This site on a lipoprotein from Erwinia asks a binder to cover nonpolar surface while accommodating the charges around it. Aliphatic and proline side chains lie among acidic and basic ones, mostly on helices, and burying a charged group without a partner is costly. The starting binder has 76 residues and meets the site with two helices. All structures and rankings here come from prediction, and none has been measured at the bench.

The target sequence, possibly one domain of the protein, is: MRNLSFLLMTLCLFSTSAACSSVMVEENWGQFISNIAKGNSQTIAVLPGKIKAISHSITDPQAIELVEAISFALINKPLATLQATEEIGTSADTLVQRFDSGSICSVPAIMSYTKSSVLQYYALATEALKKAGKPAAECLNIMQAAMAEIQQEDERGEMKRGNKSFNSVRASG

The starting binder is: DDDDDDDDERREFLEKAFRRLLRIQVYFMDLYEDFKEEAEKNGLDEDEEAQEILAIMRAILDIFEAIEKILRELLR

Structure prediction before any mutation:
Amino acid sequence: MRNLSFLLMTLCLFSTSAACSSVMVEENWGQFISNIAKGNSQTIAVLPGKIKAISHSITDPQAIELVEAISFALINKPLATLQATEEIGTSADTLVQRFDSGSICSVPAIMSYTKSSVLQYYALATEALKKAGKPAAECLNIMQAAMAEIQQEDERGEMKRGNKSFNSVRASG
Amino acid sequence: DDDDDDDDERREFLEKAFRRLLRIQVYFMDLYEDFKEEAEKNGLDEDEEAQEILAIMRAILDIFEAIEKILRELLR
Repeated sequence: MRNLSFLLMTLCLFSTSAACSSVMVEENWGQFISNIAKGNSQTIAVLPGKIKAISHSITDPQAIELVEAISFALINKPLATLQATEEIGTSADTLVQRFDSGSICSVPAIMSYTKSSVLQYYALATEALKKAGKPAAECLNIMQAAMAEIQQEDERGEMKRGNKSFNSVRASG
Repeated sequence: DDDDDDDDERREFLEKAFRRLLRIQVYFMDLYEDFKEEAEKNGLDEDEEAQEILAIMRAILDIFEAIEKILRELLR
């Protein structure tokens, strides 16, 4: 009994980051996603640390939601978002790297959206990146290349038509 | 210079492949989740054939993640 209780306490200590991730995911996931998408500066500033803590515990649907939220954060707070995704990109962990600038600027999560929503996102995101200037230039270049590819794929009938709709509430944050 | 052009063409190819892979991953994750959800609605949770298809789709997603890792290493 005592040895088992001590062993369990030791295992809990070794699993601290996993326990924190579970609490974060269970308690505040929807709010976390919403705050990112709206461009909440406090949430974006801590994003690299949060992603490193939860990257191994979130599901694939949650990872897609997170990529989507960060994609919309580019519209509302382009420089703060890119600072976070650049820091994320310094990780050697592939599950963390999926949220880096190269991934986010490629707009992969928008494939789940209608064609009109993808085009609306692109117009708003490129406008925000242009206004952000030189620090956002590489992201803008990546996004333009990705959208050219997506448009070619759509012309060939290869683009999946998603059913999600972009709405101005996410863009206005 | 010829060496610079070859490196630029190689990098451009890899960057394009990487971006396309990311889009395919999202598409296939949605397809997997749609199939899984439809199977549950039709009471196929214990159907061996439906579960075997889901397992194969999961394995394909794992392969895409492995390819993503390789492409990131090549683009470093």

Each step mutates the template, meaning the best binder so far, and is ranked against it. Mutations are always in the binder, and target residues are marked as such.

The first step combines R20E, M29N and R72H, and ranks far worse. No reliable pose emerges, so only the old contacts can be read. On helix 1, R20 pairs with target E153 and M29 rests on target D60 and I64. On helix 2, R72 forms a salt bridge with target D100 and hydrogen bonds to target S103 and the Q97 backbone. A shorter, mostly neutral histidine is unlikely to reproduce that network, though any of the mutations could contribute.

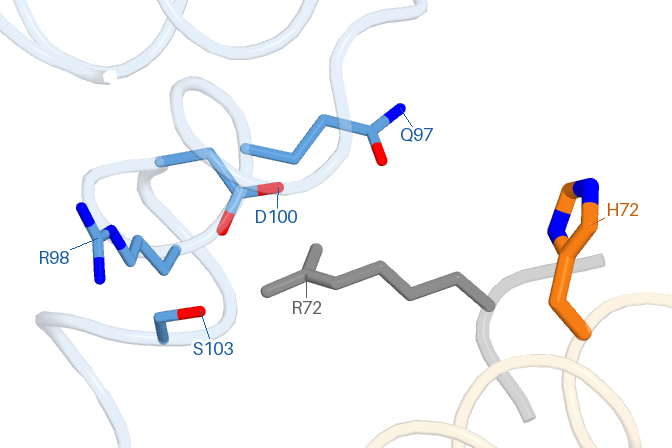
R72H laid onto the template's pose, with the old side chain gray, the new one orange and target Q97, R98, D100 and S103 blue. Each close-up shows one of several predicted models, with close polar atoms joined by dashes; some don't hold up in repeat predictions, and the text doesn't count them.

R19L, E33I and D34R together also rank far worse, with no dependable placement. R19 lies against target S106 and A146 and pairs with E149, a salt bridge that leucine cannot make. E33 touches target P61, and D34 has no steady contact. Losing the charge pair is a plausible cause, but it is not isolated.

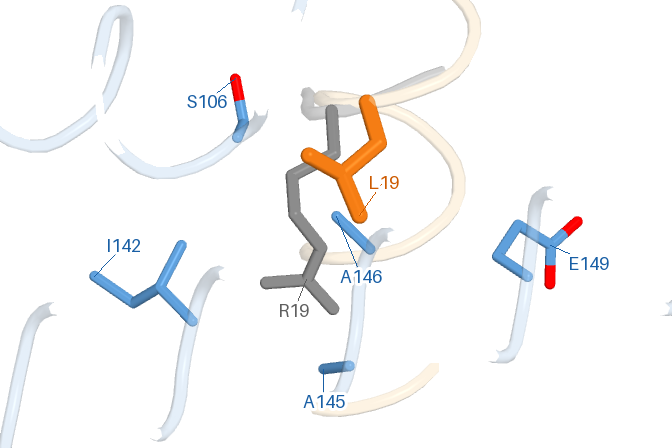
R19L near target S106, A146 and E149.

With F18L, R20H and L61N, the design ranks far worse and its pose is uncertain. F18 only grazes target G102 and S103, L61 grazes target D60, and R20 supplies the bridge to target E153. An asparagine in helix 2 might also disturb the binder's fold, but the causes cannot be separated.

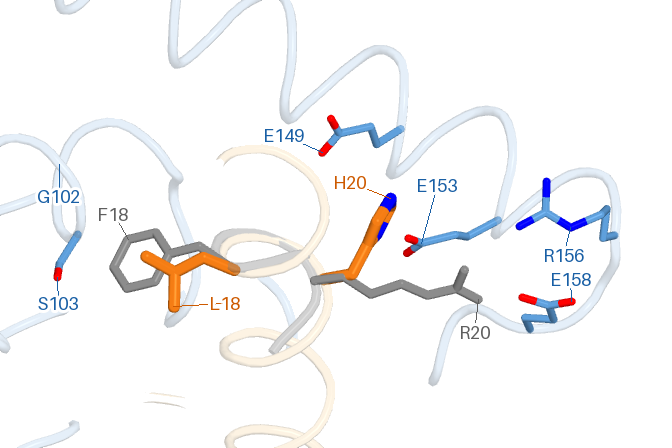
R20H and F18L laid onto the template's pose, near target G102, S103, E153 and R156.

F18Y alone ranks worse. The prediction no longer settles on a pose, although the change adds just a hydroxyl. The faint contact of F18 with target G102 and S103 does not explain this; the position may have little room for a polar tip.

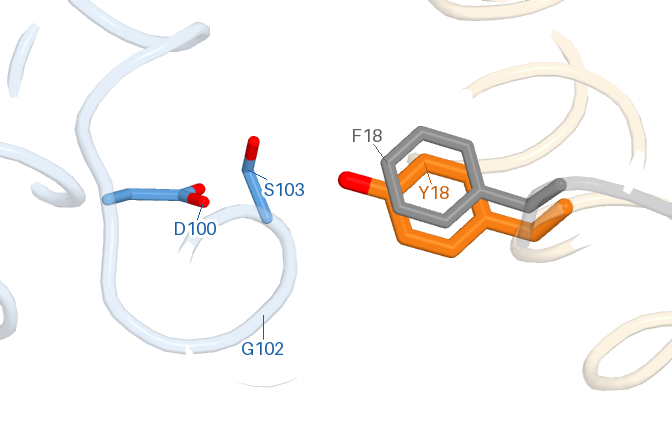
F18Y beside target D100, G102 and S103.

The next step makes R19L, R23W and D30I, and ranks far worse, again without a trustworthy pose. In the template, R23 lies on target M111 and I150 and pairs with E149 and E153, while D30 hydrogen bonds to target S112. The mutations remove these polar groups along with the R19 charge, and the tryptophan may be too bulky for its site.

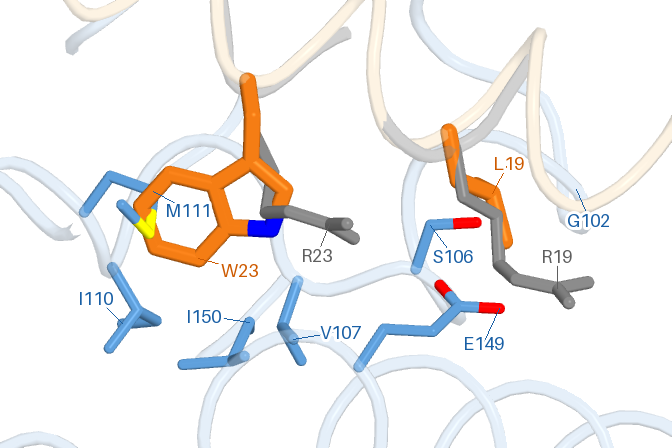
R23W and R19L laid onto the template's pose, near target S106, M111, E149 and I150.

Y32K ranks better and becomes the template. The tyrosine on helix 1 has no lasting contact with the target, whereas the lysine forms a salt bridge with target D60. Since this is the only mutation, the gain belongs to it, most likely through that new charge pair.

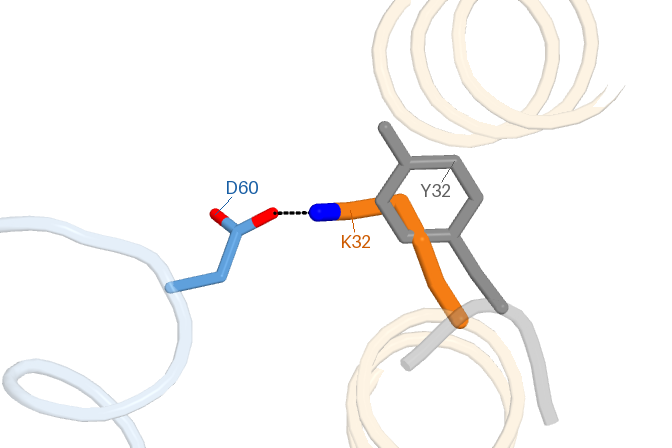
Y32K and target D60.

L22E gives a design that ranks worse. Leucine packs against target S103, and glutamate hydrogen bonds to it instead, while Y27 loses its contact with target K160. The hydrogen bond probably does not repay the cost of placing a carboxylate in a partly buried spot.

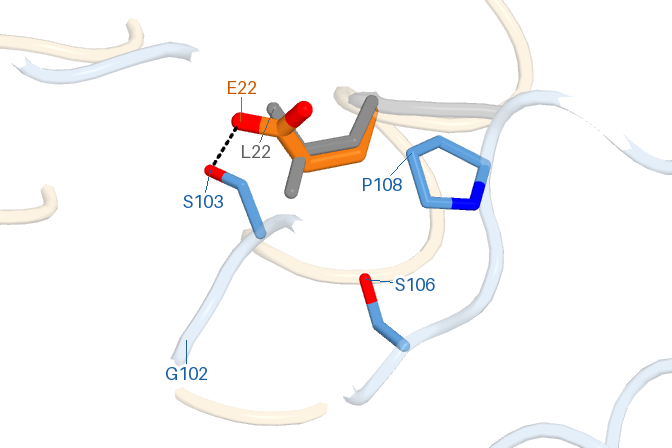
L22E among target G102, S103, S106 and P108.

R20M leaves the ranking about where it is. Methionine gives up the salt bridge and only brushes target E153, but it also removes a positive charge from beside target R156. These effects may cancel. The R20 bridge therefore looks dispensable, and its loss alone is an unlikely explanation for the earlier drops.

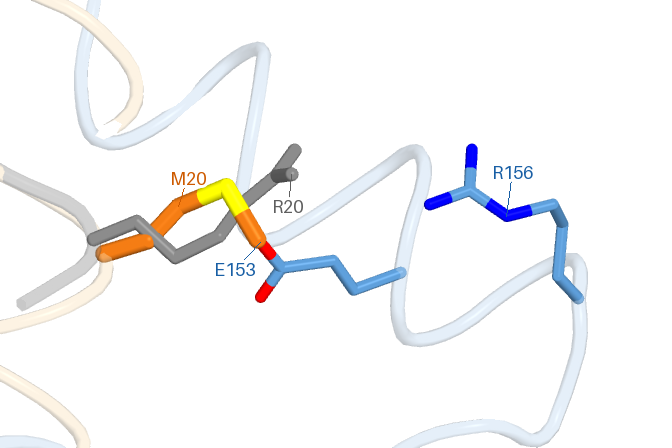
R20M near target E153 and R156.

L22I, V26F and E37R rank better as a set, and all carry forward. Valine 26 touches target P108 and A109; phenylalanine keeps P108 and reaches a largely nonpolar pocket lined by target A63, I64, V67 and R98. I22 retains target S103 and adds P108, while R37 makes no steady contact. Elsewhere, D30 pairs with target K164, E65 and E68 meet target T94, and Y27 leaves target K160. Filling the pocket is the likeliest benefit, though it is not tested separately.

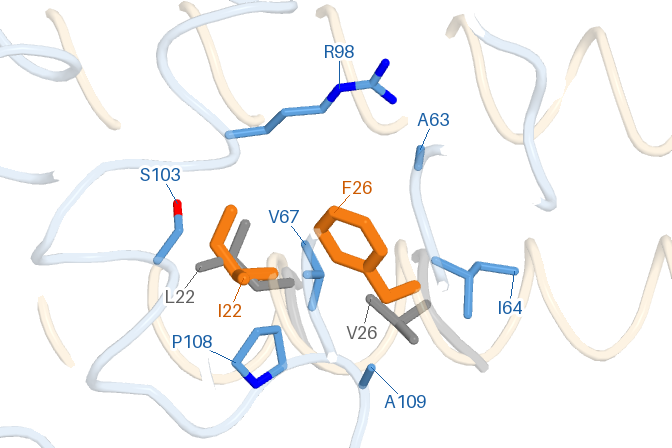
V26F and L22I with target A63, I64, V67, R98, S103 and P108.

After D30E, M57F and A66L, the ranking is essentially unchanged, so the template stays. E30 keeps the bridge to target K164 but rests against S112 instead of hydrogen bonding to it. Positions 57 and 66 have no steady target contact before or after. K32 adds packing on target D60 as R58 loses its bridge there.

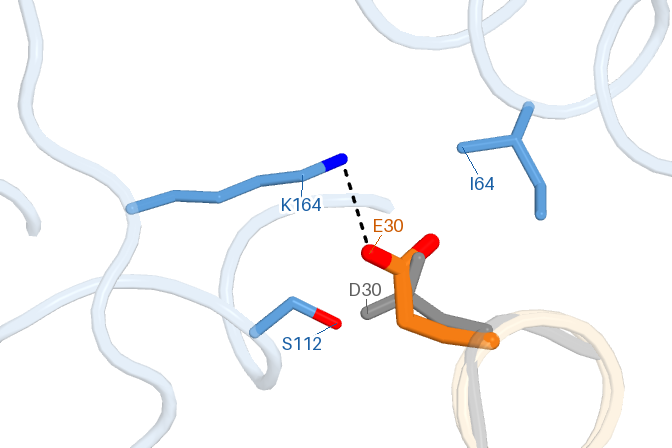
D30E near target I64, S112 and K164.

The combination R19S, I22A and Y27F ranks far worse. R19 stretches across target S106, I142 and A146 to pair with E149, whereas serine scarcely reaches the surface. Alanine at 22 likewise keeps only faint contact with target S103 and P108, and R20 loses its bridge to target E153. F27 still lies on target M111, so the two shortened side chains are the likelier causes.

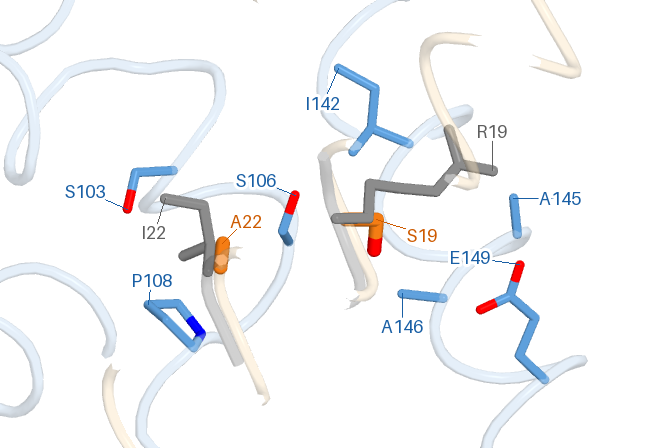
R19S and I22A facing target S103, S106, P108, A146 and E149.

A step with F13A, L31E, R58D and F64L ranks better and supplies the new template. The contacts do not explain why. Positions 13, 31 and 64 make no steady contact with the target, and R58D turns a salt bridge with target D60 into a like-charge approach. A change in how the binder's own helices pack is possible, but no single mutation can be credited.

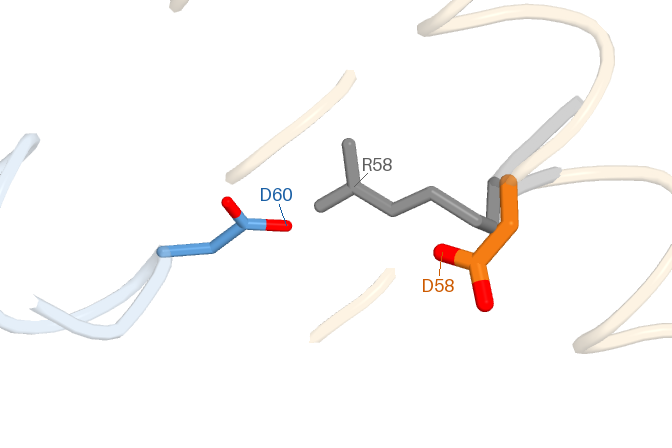
R58D next to target D60.

F26I, M29L, D30W and E65M produce a variant that ranks far worse. Isoleucine keeps target P108 but loses V67 and R98. W30 leans on target S112 without the aspartate's hydrogen bond or its bridge to target K164. L29 preserves the methionine's contacts, and M65 adds target L95 while E68 leaves T94. The emptier pocket and the bulky replacement at 30 are both plausible causes.

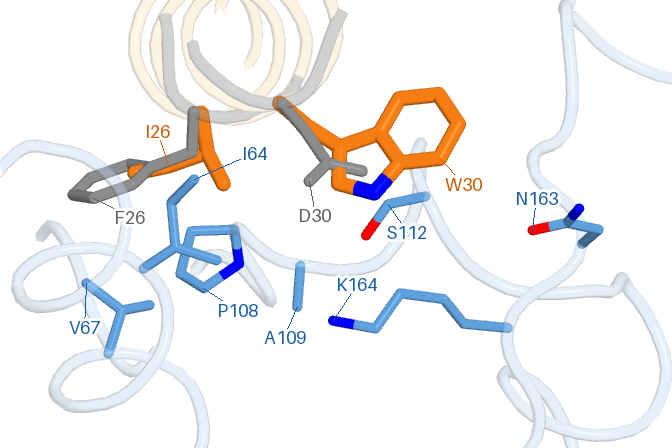
F26I and D30W with target I64, V67, P108, S112 and K164.

With F26W, K41E and E65L, the design ranks better, and these mutations enter the template. The larger indole keeps target V67, R98 and P108 and also engages A63, I64 and F99. On helix 2, position 65 moves from target T94 to L95, a natural partner for leucine. Position 41 stays clear of the target, while I22 gains target S106. Fuller nonpolar packing probably accounts for the gain, with the shares of W26 and L65 unresolved.

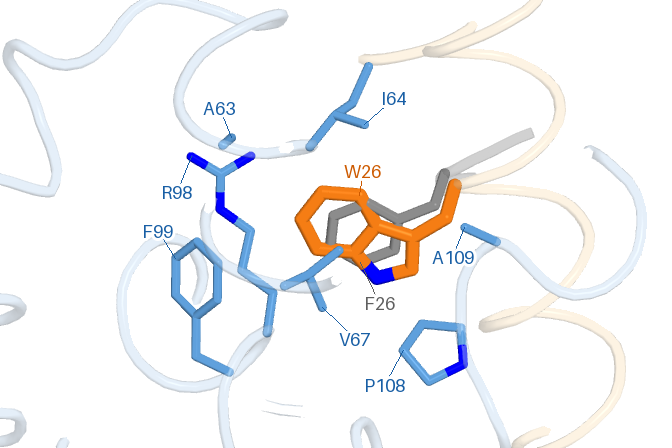
F26W among target A63, I64, V67, R98, F99 and P108.

Y27T, D30L and E68N rank about level with the template and are not kept. T27 holds target M111 but loses S112, L30 trades its polar contacts for packing on target I64, and N68 leaves target T94. Meanwhile L65 gains target T94 and R98, and K69 hydrogen bonds to the target A92 backbone. New contacts may offset the losses, and the D30 salt bridge appears replaceable.

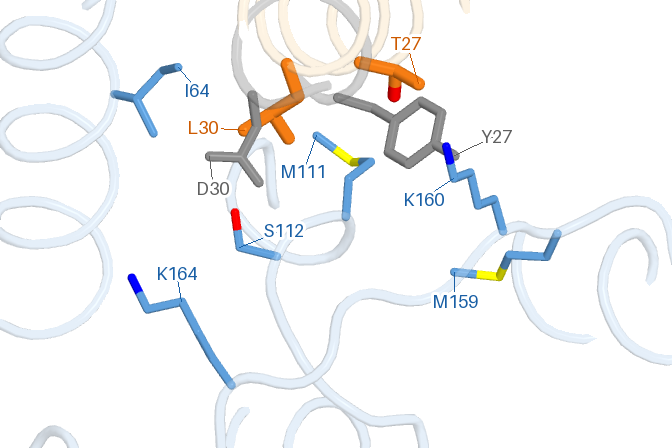
D30L and Y27T near target I64, M111, S112 and K164.

R23I makes no clear difference to the ranking, and the template stands. Isoleucine gives up the bridges to target E149 and E153 yet covers the same I110, M111 and I150. This suggests that nonpolar coverage is much of what arginine contributes here.

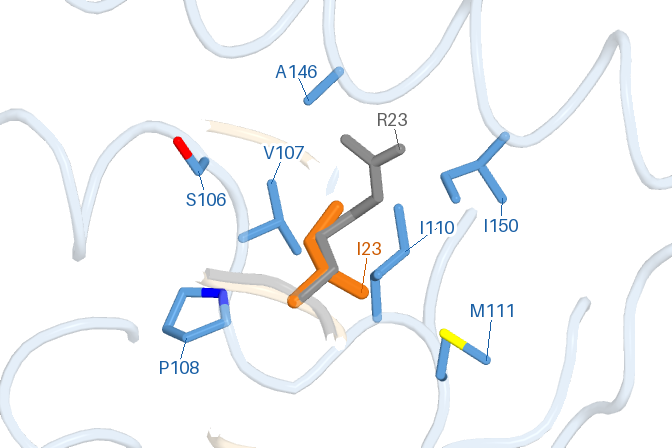
R23I against target I110, M111 and I150.

R23K, E33R and L61I together rank worse. K23 retains the packing and the bridge to target E149, losing the one to E153. R33 escapes the like charge of target D60 but approaches that of K164, and I61 still only skims target D60. Because R23I tolerates losing both bridges, the lost one is a weak explanation, and repulsion at 33 may matter more.

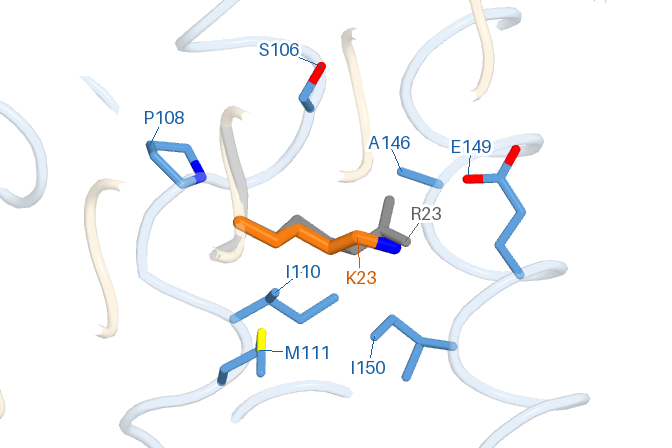
R23K with target I110, M111, E149 and I150.

R19S, W26M and Y27M rank far worse. Serine again forfeits the bridge to target E149 and most of the arginine's packing. M26 keeps target I64, V67 and P108 but loses A63, R98 and F99, and M27 keeps target M111 without S112. Two broad contacts shrink at once, so the drop cannot be assigned to either.

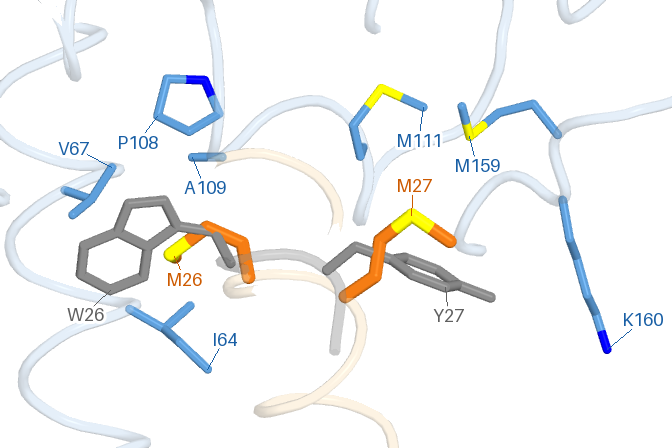
W26M and Y27M near target I64, V67, P108 and M111.

The best design is the template formed by F26W, K41E and E65L. It ranks far better than the start, with a confidently predicted interface, and carries F13A, L22I, V26W, L31E, Y32K, E37R, K41E, R58D, F64L and E65L.

Its sequence is: DDDDDDDDERREALEKAFRRLIRIQWYFMDEKEDFKREAEENGLDEDEEAQEILAIMDAILDILLAIEKILRELLR

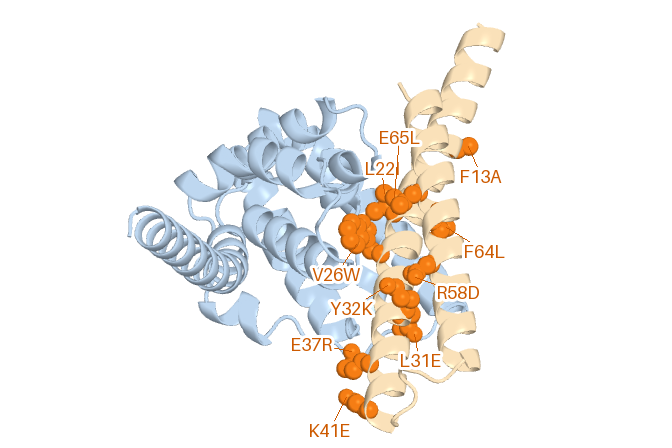
The whole final complex, with the target pale blue, the binder pale orange and side chains that differ from the start as orange spheres.

For this target, the predictions favor a large aromatic at binder position 26, with tryptophan filling the pocket around target I64, V67, F99 and P108 most fully. They favor a branched nonpolar residue at 22 over target S103 and P108, and arginine at 19 reaching target E149. The evidence at 19 and 26 is consistent but comes entirely from combined mutations. Lysine at 32, paired with target D60, is the one gain shown in isolation. On helix 2, the best design keeps R72 against target D100 and places leucine at 65 against target L95, though neither is tested alone.

There is more freedom at 23, where arginine or isoleucine can cover target I110, M111 and I150, and at 20 and 30, whose salt bridges appear optional. The predictions disfavor glutamate at 22 and tyrosine at 18. With less certainty, they also argue against shortening 19 or 22, an aliphatic side chain in place of the aromatic at 26, tryptophan at 23 or 30, and a positive charge at 33 near target K164.